The starting design was a 115-residue nanobody set against a DUF4873 domain-containing protein from Nocardiopsis. The target sequence may be just one domain of that protein.

Target: MSGMGDDEEEYRGPVTLVFDGRPVEAEAFIAGHFDPLTGAYAWVGRVGPHPGVAAEYDAGNTAVLVRTPEGHEGAGRLTDRNVWGGHRLQGTGAPPFAVPVVDPAED

Starting nanobody: QVQLVESGGGLVQAGGSLRLSCAASGFTLPILIMAWYRQAPGKEREWVAAIDVVFGGIKYADSVKGRFTISRDNAKNTVYLQMNSLKPEDTAVYYCYVSTFYDYWGQGTQVTVSA

In silico complex, binder last:
């Protein structure tokens, strides 16, 4: 759908979440934006309910490498769980999806 | 500026109905969850109903299941709570909640159910 005049830098679909070398396949929705205060790209998202992800989160393994089928990778972390059992995901730097090149001072 | 504006609260007799609305505006990130919470005097805020905007799930607290219906208007970023068969124990301030990657709360709207 058209995202005219807003942040259409997002990904919906399958991801591989790697917890200290242990891969878990899940569904995710991830969106990002350039943060002019830090000078870095910031991305946040949500992982759908998944027993393997919940097990890693409950064990305290929140650091995650996020990989999409197109080969993009982003380092992030799981931060909380919602009422459906899904988890919030966030990171800074390279996101796990393709983004257009933008001027950091742009607004 | 992010704004959540609740409306539709008021005084109603037991057995009656009310429809709450929450208009959400000023969001620059995608909305992920829309929900209603309530807080009665002297009690903790409790979750009432929620919509998962991304994956489409709806969930209700046991105390309202079958009586309340949550819905949304995608075009207006508005979430509704249809409250039927109201009971005095439903008396509370009702808060709109919206989650992007961050949490946002409305100011609340009073619902009072008289016996």
């Amino acid at each position: 759908m058209s995202g005219m005049g807003d942040d259409e830098e997002e990904y919906r679909g399958p991801v591989t979440l790697v917890f200290d070398g242990r891969p878990v396949e899940a569904e995710a929705f991830i969106a990002g934006h350039f943060d002019p205060l830090t000078g870095a790209y910031a991305w946040v998202g949500r992982v759908g309910p998944h027993p393997g992800v919940a097990a890693e989160y409950d064990a305290g393994n929140t650091a995650v490498l996020v990989r999409t089928p197109e080969g993009h990778e982003g380092a992030g972390r799981l931060t909380d769980r919602n009422v459906w059992g899904g988890h919030r995901l966030q990171g800074t730097g390279a996101p796990p999806f393709a983004v257009p090149v933008v001027d950091p001072a742009e607004d | 500026q992010v704004q959540l504006v609740e409306s539709g609260g008021g005084l109603v007799q037991a057995g009656g109905s009310l429809r709450l609305s929450c208009a959400a505006s000023g969001f620059t990130l995608p909305i992920l969850i829309m929900a209603w919470y309530r807080q009665a005097p002297g009690k903790e805020r409790e979750w009432v109903a929620a919509i998962d905007v991304v994956f489409g799930g709806i969930k209700y607290a046991d105390s309202v299941k079958g009586r309340f219906t949550i819905s949304r208007d995608n075009a207006k970023n508005t979430v509704y709570l249809q409250m039927n068969s109201l009971k005095p124990e439903d008396t509370a301030v009702y808060y709109c909640y919206v989650s992007t990657f961050y949490d946002y709360w409305g100011q609340g709207t009073q619902v009072t159910v008289s016996a």

Residues are numbered sequentially along each chain, not by an antibody scheme. Every structure here was predicted, and every verdict on binding was computed from those structures rather than measured.

The nanobody sat across the target's strands and an adjoining loop. In CDR1, Pro30 and Leu32 lay against the target's Phe29, while Ile33 reached its Asn82 and Trp84. CDR2 gathered around that tryptophan, and its Asp52 formed a salt bridge with the target's Arg46. In CDR3, Phe101 rested on the target's Val44 and Asp103 paired with its Arg88. Each new design was built from, and compared with, the best so far, called the reference.

## Design 1: Ser99

Asparagine in place of Ser99 left the modelled interaction about the same. The CDR3 serine had only grazed the target's Arg88, and the asparagine grazed both Arg88 and Arg46 without forming a hydrogen bond. The starting design remained the reference.

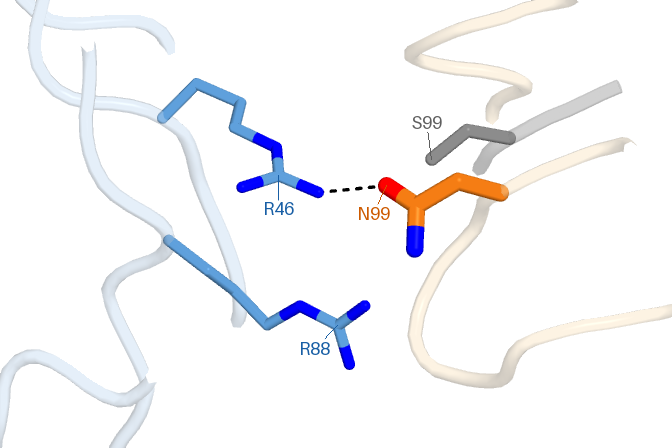
Asparagine in place of Ser99 near the target's Arg46 and Arg88, with the old side chain gray, the new one orange and target residues blue. Dashes in these pictures mark polar contacts in a single prediction; the discussion ignores those that don't recur across predictions.

## Design 2: Pro30

With tyrosine in place of Pro30, the design came out ahead in the prediction and became the reference. The tyrosine kept proline's contacts with the target's Phe29 and Ala31 and extended to Gly5, Glu8 and Glu10. It made a backbone hydrogen bond to Glu8 and also hydrogen-bonded to Glu10. A large ring with a polar tip probably suited this spot, where a hydrophobic patch bordered acidic residues.

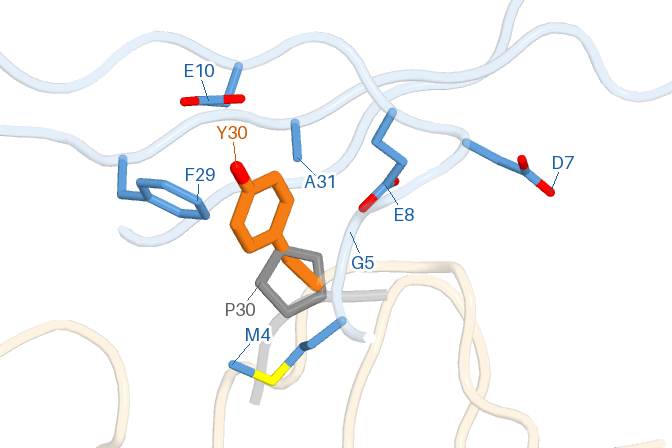
Tyrosine in place of Pro30, with the target's Glu8, Glu10, Phe29 and Ala31.

## Design 3: Ile31

Valine in place of Ile31 underperformed in silico and was dropped. The CDR1 isoleucine had leaned on the target's Met4, whereas the shorter valine found no lasting contact. Next door, the binder's Tyr30 lost its hold on the target's Glu8, suggesting that one missing carbon could unsettle the loop.

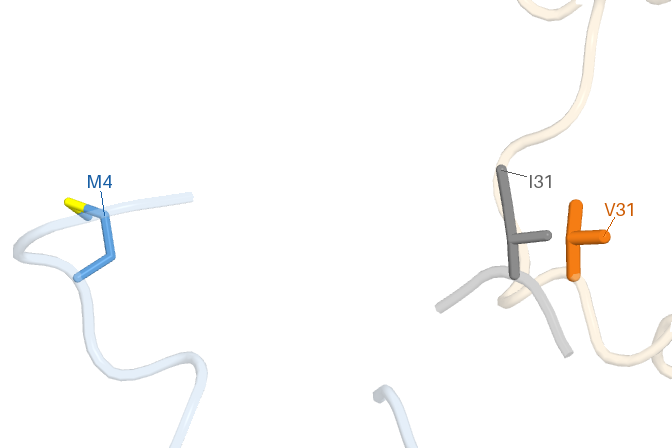
Valine in place of Ile31, with the target's Met4.

## Design 4: Phe101

Lysine in place of Phe101 made little difference to the prediction, so the reference stood. The ring had covered the target's His33, Ala42, Trp43, Val44 and Gln90. Lysine retained only Val44 and Gln90, along with the backbone hydrogen bond to Arg88. Its long hydrocarbon stem may have partly substituted for the ring, though the contacts do not fully explain the tolerance.

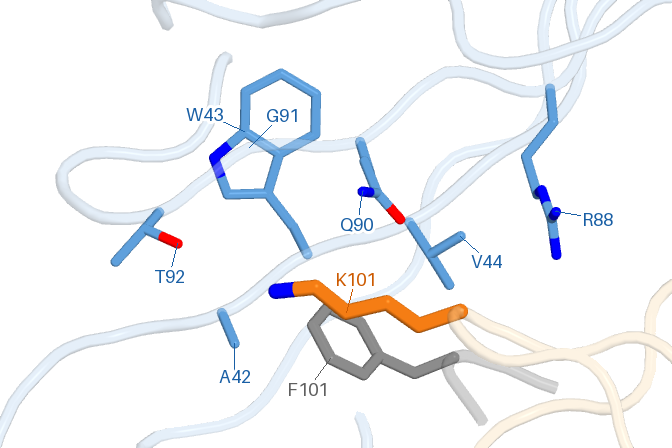
Lysine in place of Phe101, with the target's Ala42, Trp43, Val44, Arg88 and Gln90.

## Design 5: Phe27

The modelled interaction got weaker with glycine in place of Phe27, and the mutation was discarded. The phenylalanine had merely brushed the target's Gly3 and Met4, and glycine made no stable contact. Nearby, the binder's Leu29 left the target's His33, and Tyr30 lost its hydrogen bonds to the target's Glu8 and Glu10. The ring may have mattered mainly as a support for CDR1.

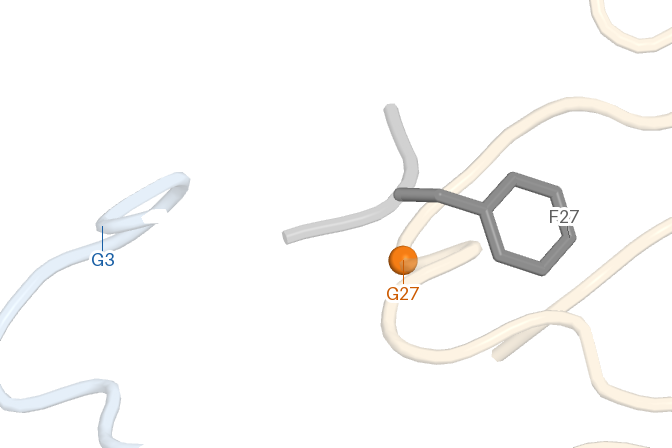
Glycine in place of Phe27, with the target's Gly3.

## Design 6: Tyr30

Glycine in place of Tyr30 came out far behind in the prediction, and tyrosine stayed. Glycine held none of the target residues that the tyrosine had spanned, from Glu8 and Glu10 to Phe29 and Ala31. The binder's Leu32 and Phe101 shed contacts too. The order of tyrosine, then proline, then glycine suggested that this position rewarded covering the patch.

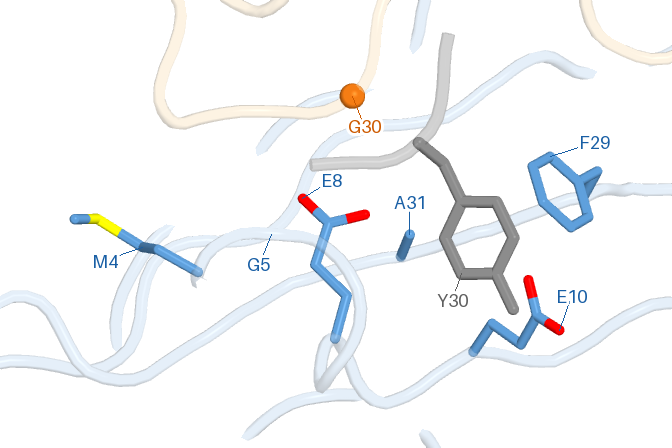
Glycine in place of Tyr30, with the target's Glu8, Glu10, Phe29 and Ala31.

## Design 7: Phe101

Tyrosine in place of Phe101 outperformed the reference in silico and replaced it. The ring still lay on the target's Ala42, Trp43, Val44 and Gln90, but it left His33, and the backbone hydrogen bond moved from Arg88 to Gln90. The binder's Leu32 also settled onto the target's Gly45 and Arg88. No hydrogen bond from the new hydroxyl was evident, so the gain may have come from this reseating.

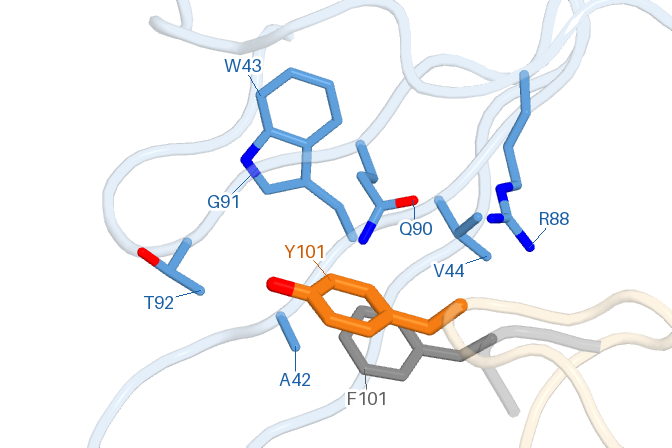
Tyrosine in place of Phe101, with the target's Ala42, Trp43, Val44 and Gln90.

## Design 8: Tyr102

With aspartate in place of Tyr102, the design fell behind in the prediction and was set aside. The CDR3 tyrosine had lightly touched the target's Asp35 and Arg88. The aspartate stayed at the fringe of Arg88 and formed no salt bridge, so its charge apparently brought nothing to offset the lost ring.

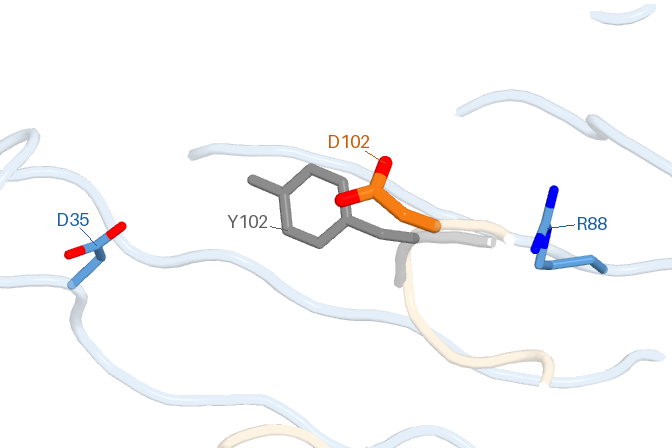
Aspartate in place of Tyr102, with the target's Asp35 and Arg88.

## Design 9: Asp52

Valine in place of Asp52 made the modelled interaction far weaker and was rejected. The aspartate had paired with the target's Arg46 while resting against Trp84. With valine, the nanobody could not be placed reliably at all. The likeliest cause was the loss of the salt bridge, since a hydrocarbon side chain cannot balance an arginine's charge.

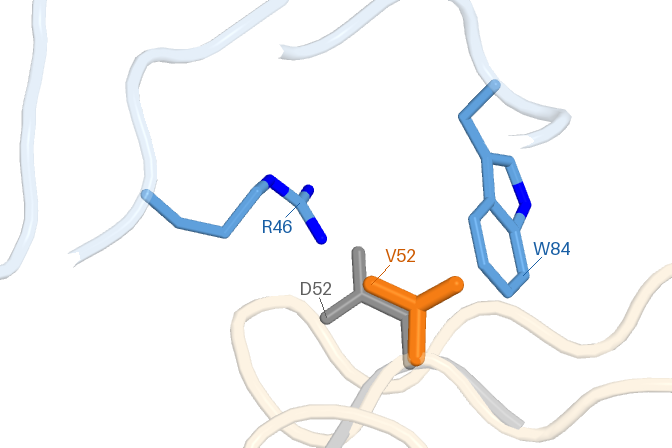
Valine in place of Asp52, laid onto the reference pose beside the target's Arg46 and Trp84.

## Design 10: Ala50

Histidine in place of Ala50 underperformed in silico, leaving the reference unchanged. The CDR2 alanine had sat against the target's Trp84, and histidine added Val83. The binder's Thr28 gained hydrogen bonds to the target's Asp6 and Asp7, but Leu32 and Ile33 lost contacts at the main site. The larger side chain may have crowded Trp84 and nudged CDR1 out of position.

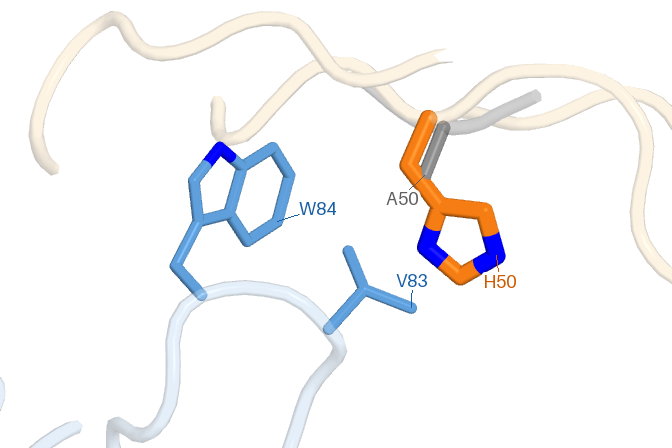
Histidine in place of Ala50, with the target's Val83 and Trp84.

## Design 11: Thr100

The modelled interaction got stronger with serine in place of Thr100, and this design became the reference. Both residues made the same backbone hydrogen bond to the target's Arg88. The differences lay elsewhere: the binder's Leu29 gained the target's Gly32 and Ala42, and its Val54 gained Arg46, while its Tyr101 slipped off Val44. Removing a methyl group perhaps let the loops settle more closely.

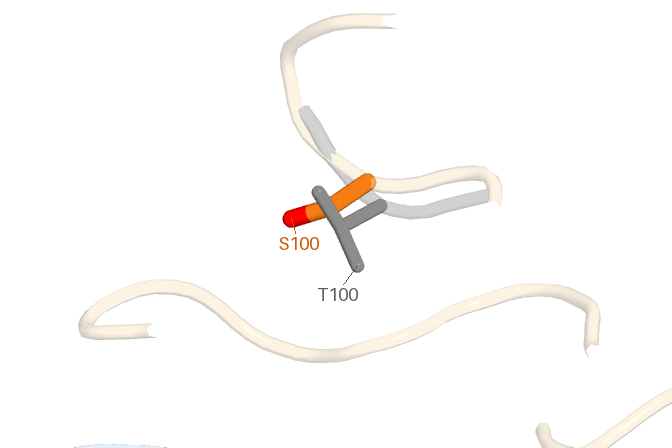
Serine in place of Thr100, with no target residue near enough to be drawn.

## Design 12: Asp52 and Ile58

Phenylalanine in place of Asp52, together with valine in place of Ile58, came out far behind in the prediction. Neither was kept. No dependable pose emerged for this design. Ile58 had only skimmed the target's Trp84, so losing the salt bridge to Arg46 was the more plausible cause, although the paired mutations could not be separated.

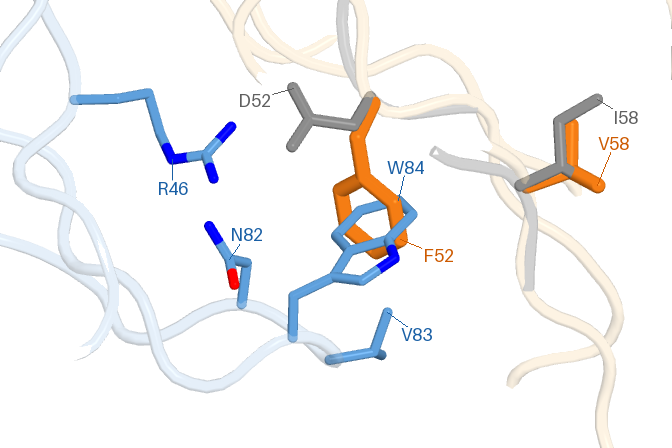
Phenylalanine in place of Asp52 and valine in place of Ile58, laid onto the reference pose near the target's Arg46, Val83 and Trp84.

## Design 13: Leu32

Tryptophan in place of Leu32 underperformed badly in silico and was abandoned. Leucine had fitted against the target's Gly45, Arg46 and Arg88. Tryptophan left Arg88 and spread over the target's Phe29, Ile30, Ala31 and Val44, and the whole pose shifted. The binder's Leu29 and Val54 lost contacts along the way. The indole touched more of the target but was probably too bulky for the original fit.

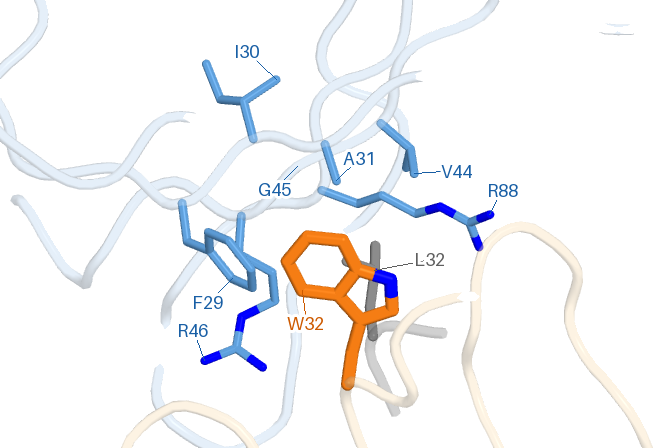
Tryptophan in place of Leu32, with the target's Phe29, Val44, Gly45, Arg46 and Arg88.

## Design 14: Val54

With methionine in place of Val54, the modelled interaction got weaker, so valine stayed. It had nestled against the target's Phe29 and Arg46 and made a backbone hydrogen bond to Arg12. Methionine kept only Phe29. A compact, branched side chain seemed to seat this part of CDR2 better than a long, flexible one.

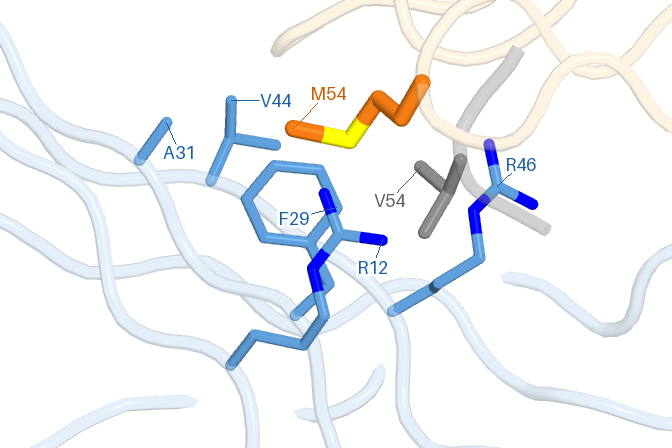
Methionine in place of Val54, with the target's Arg12, Phe29 and Arg46.

## Design 15: Thr28 and Asp52

A design with aspartate in place of Thr28 and tryptophan in place of Asp52 finished far behind in the prediction and went no further. Thr28 had been a marginal neighbor of the target's His33, while Asp52 had held Arg46. The model again found no reliable placement. The mutation at 28 may have contributed, but the result matched the other designs that lacked Asp52.

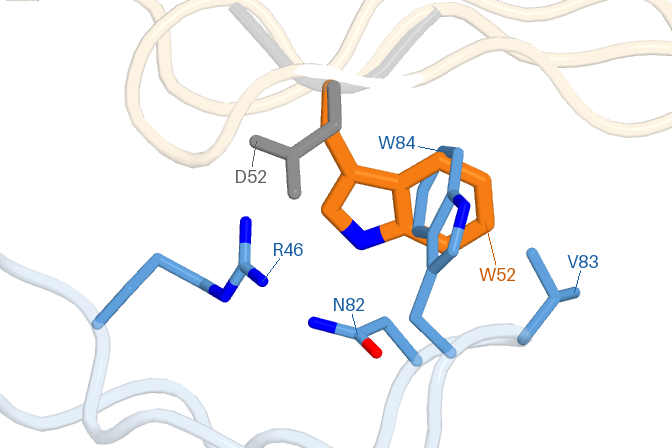
Tryptophan in place of Asp52, laid onto the reference pose near the target's Arg46 and Trp84.

## Design 16: Tyr102

Serine in place of Tyr102 underperformed in silico and was not carried forward. The backbone hydrogen bond to the target's Arg88 survived, but CDR1 rearranged. The binder's Leu29 left the target's Gly32, His33 and Ala42, and Tyr30 moved onto Gly32 and Val44. Since aspartate had also fallen short here, the ring may have been helping to position the loops.

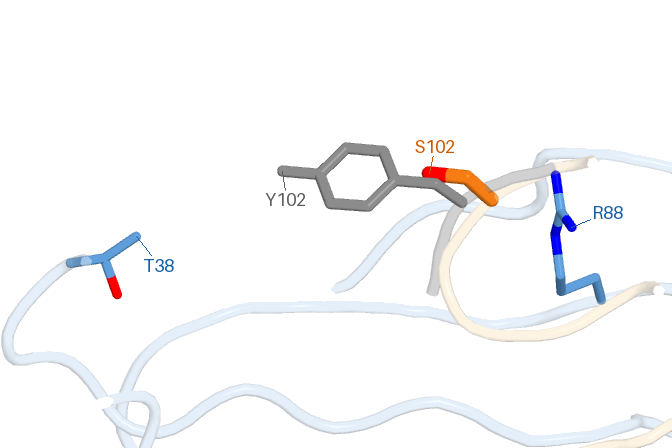
Serine in place of Tyr102, with the target's Thr38 and Arg88.

## Design 17: Ile33 and Ser99

Leucine in place of Ile33, combined with asparagine in place of Ser99, came out ahead in the prediction, and both were kept. Leucine lay on the target's Asn82 and Trp84, as isoleucine had. Asparagine traded serine's hydrogen bond to Arg88 for one to the target's Asp80, and the binder's Leu32 gained a backbone hydrogen bond to Arg46. Asn99 alone had been neutral, but in the starting design, so neither mutation could be given the credit here.

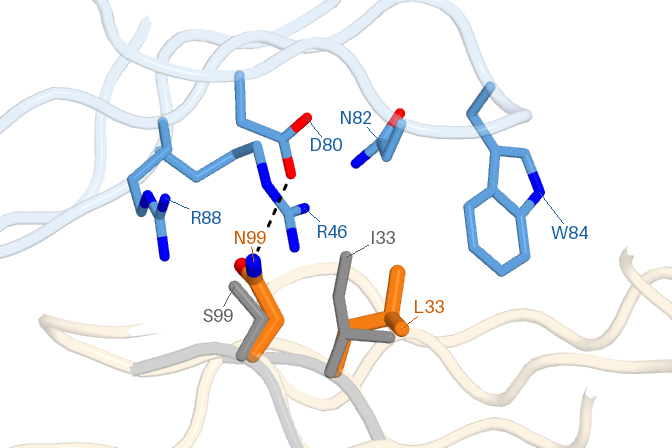
Leucine in place of Ile33 and asparagine in place of Ser99, with the target's Arg46, Asp80, Asn82, Trp84 and Arg88.

## What the predictions favored

Design 17 was the best overall. It carried Tyr30, Leu33, Asn99, Ser100 and Tyr101, and it far outperformed the starting design in silico, with a confidently predicted interface.

Final nanobody: QVQLVESGGGLVQAGGSLRLSCAASGFTLYILLMAWYRQAPGKEREWVAAIDVVFGGIKYADSVKGRFTISRDNAKNTVYLQMNSLKPEDTAVYYCYVNSYYDYWGQGTQVTVSA

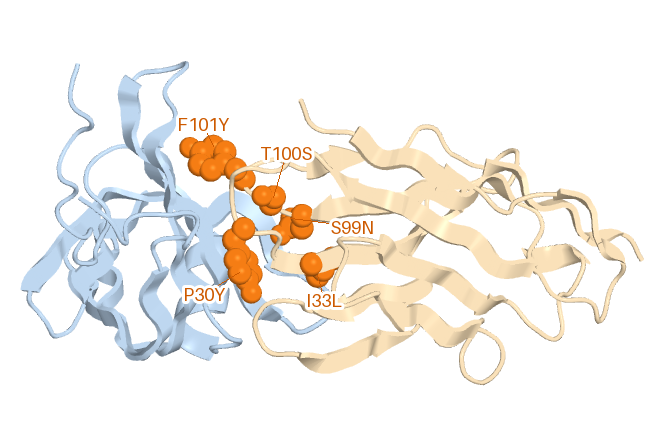
The final complex, with the target pale blue, the nanobody pale orange and side chains that differ from the start as orange spheres.

The predictions favored aspartate at binder position 52, opposite the target's Arg46; every design without it lost a reliable pose. They also favored tyrosine at 30, over the target's Phe29 and Ala31 and reaching Glu8, and tyrosine at 101, against Ala42, Trp43 and Gln90.

Between these, modest side chains fared better than larger ones: leucine at 32 on the target's Gly45, alanine at 50 against Trp84, valine at 54 beside Phe29, and serine at 100. The target's Arg88 was held by CDR3 backbone hydrogen bonds and a salt bridge from Asp103, although that aspartate also sat near the like-charged Asp80. Leu33 and Asn99 were supported only as a pair.

The changes to avoid, by these predictions, were removing the charge at 52, stripping the side chain at 30, adding bulk at 32, 50 or 54, and trimming the binder's Phe27, Ile31 or Tyr102, which touched the target little but seemed to keep the loops in place.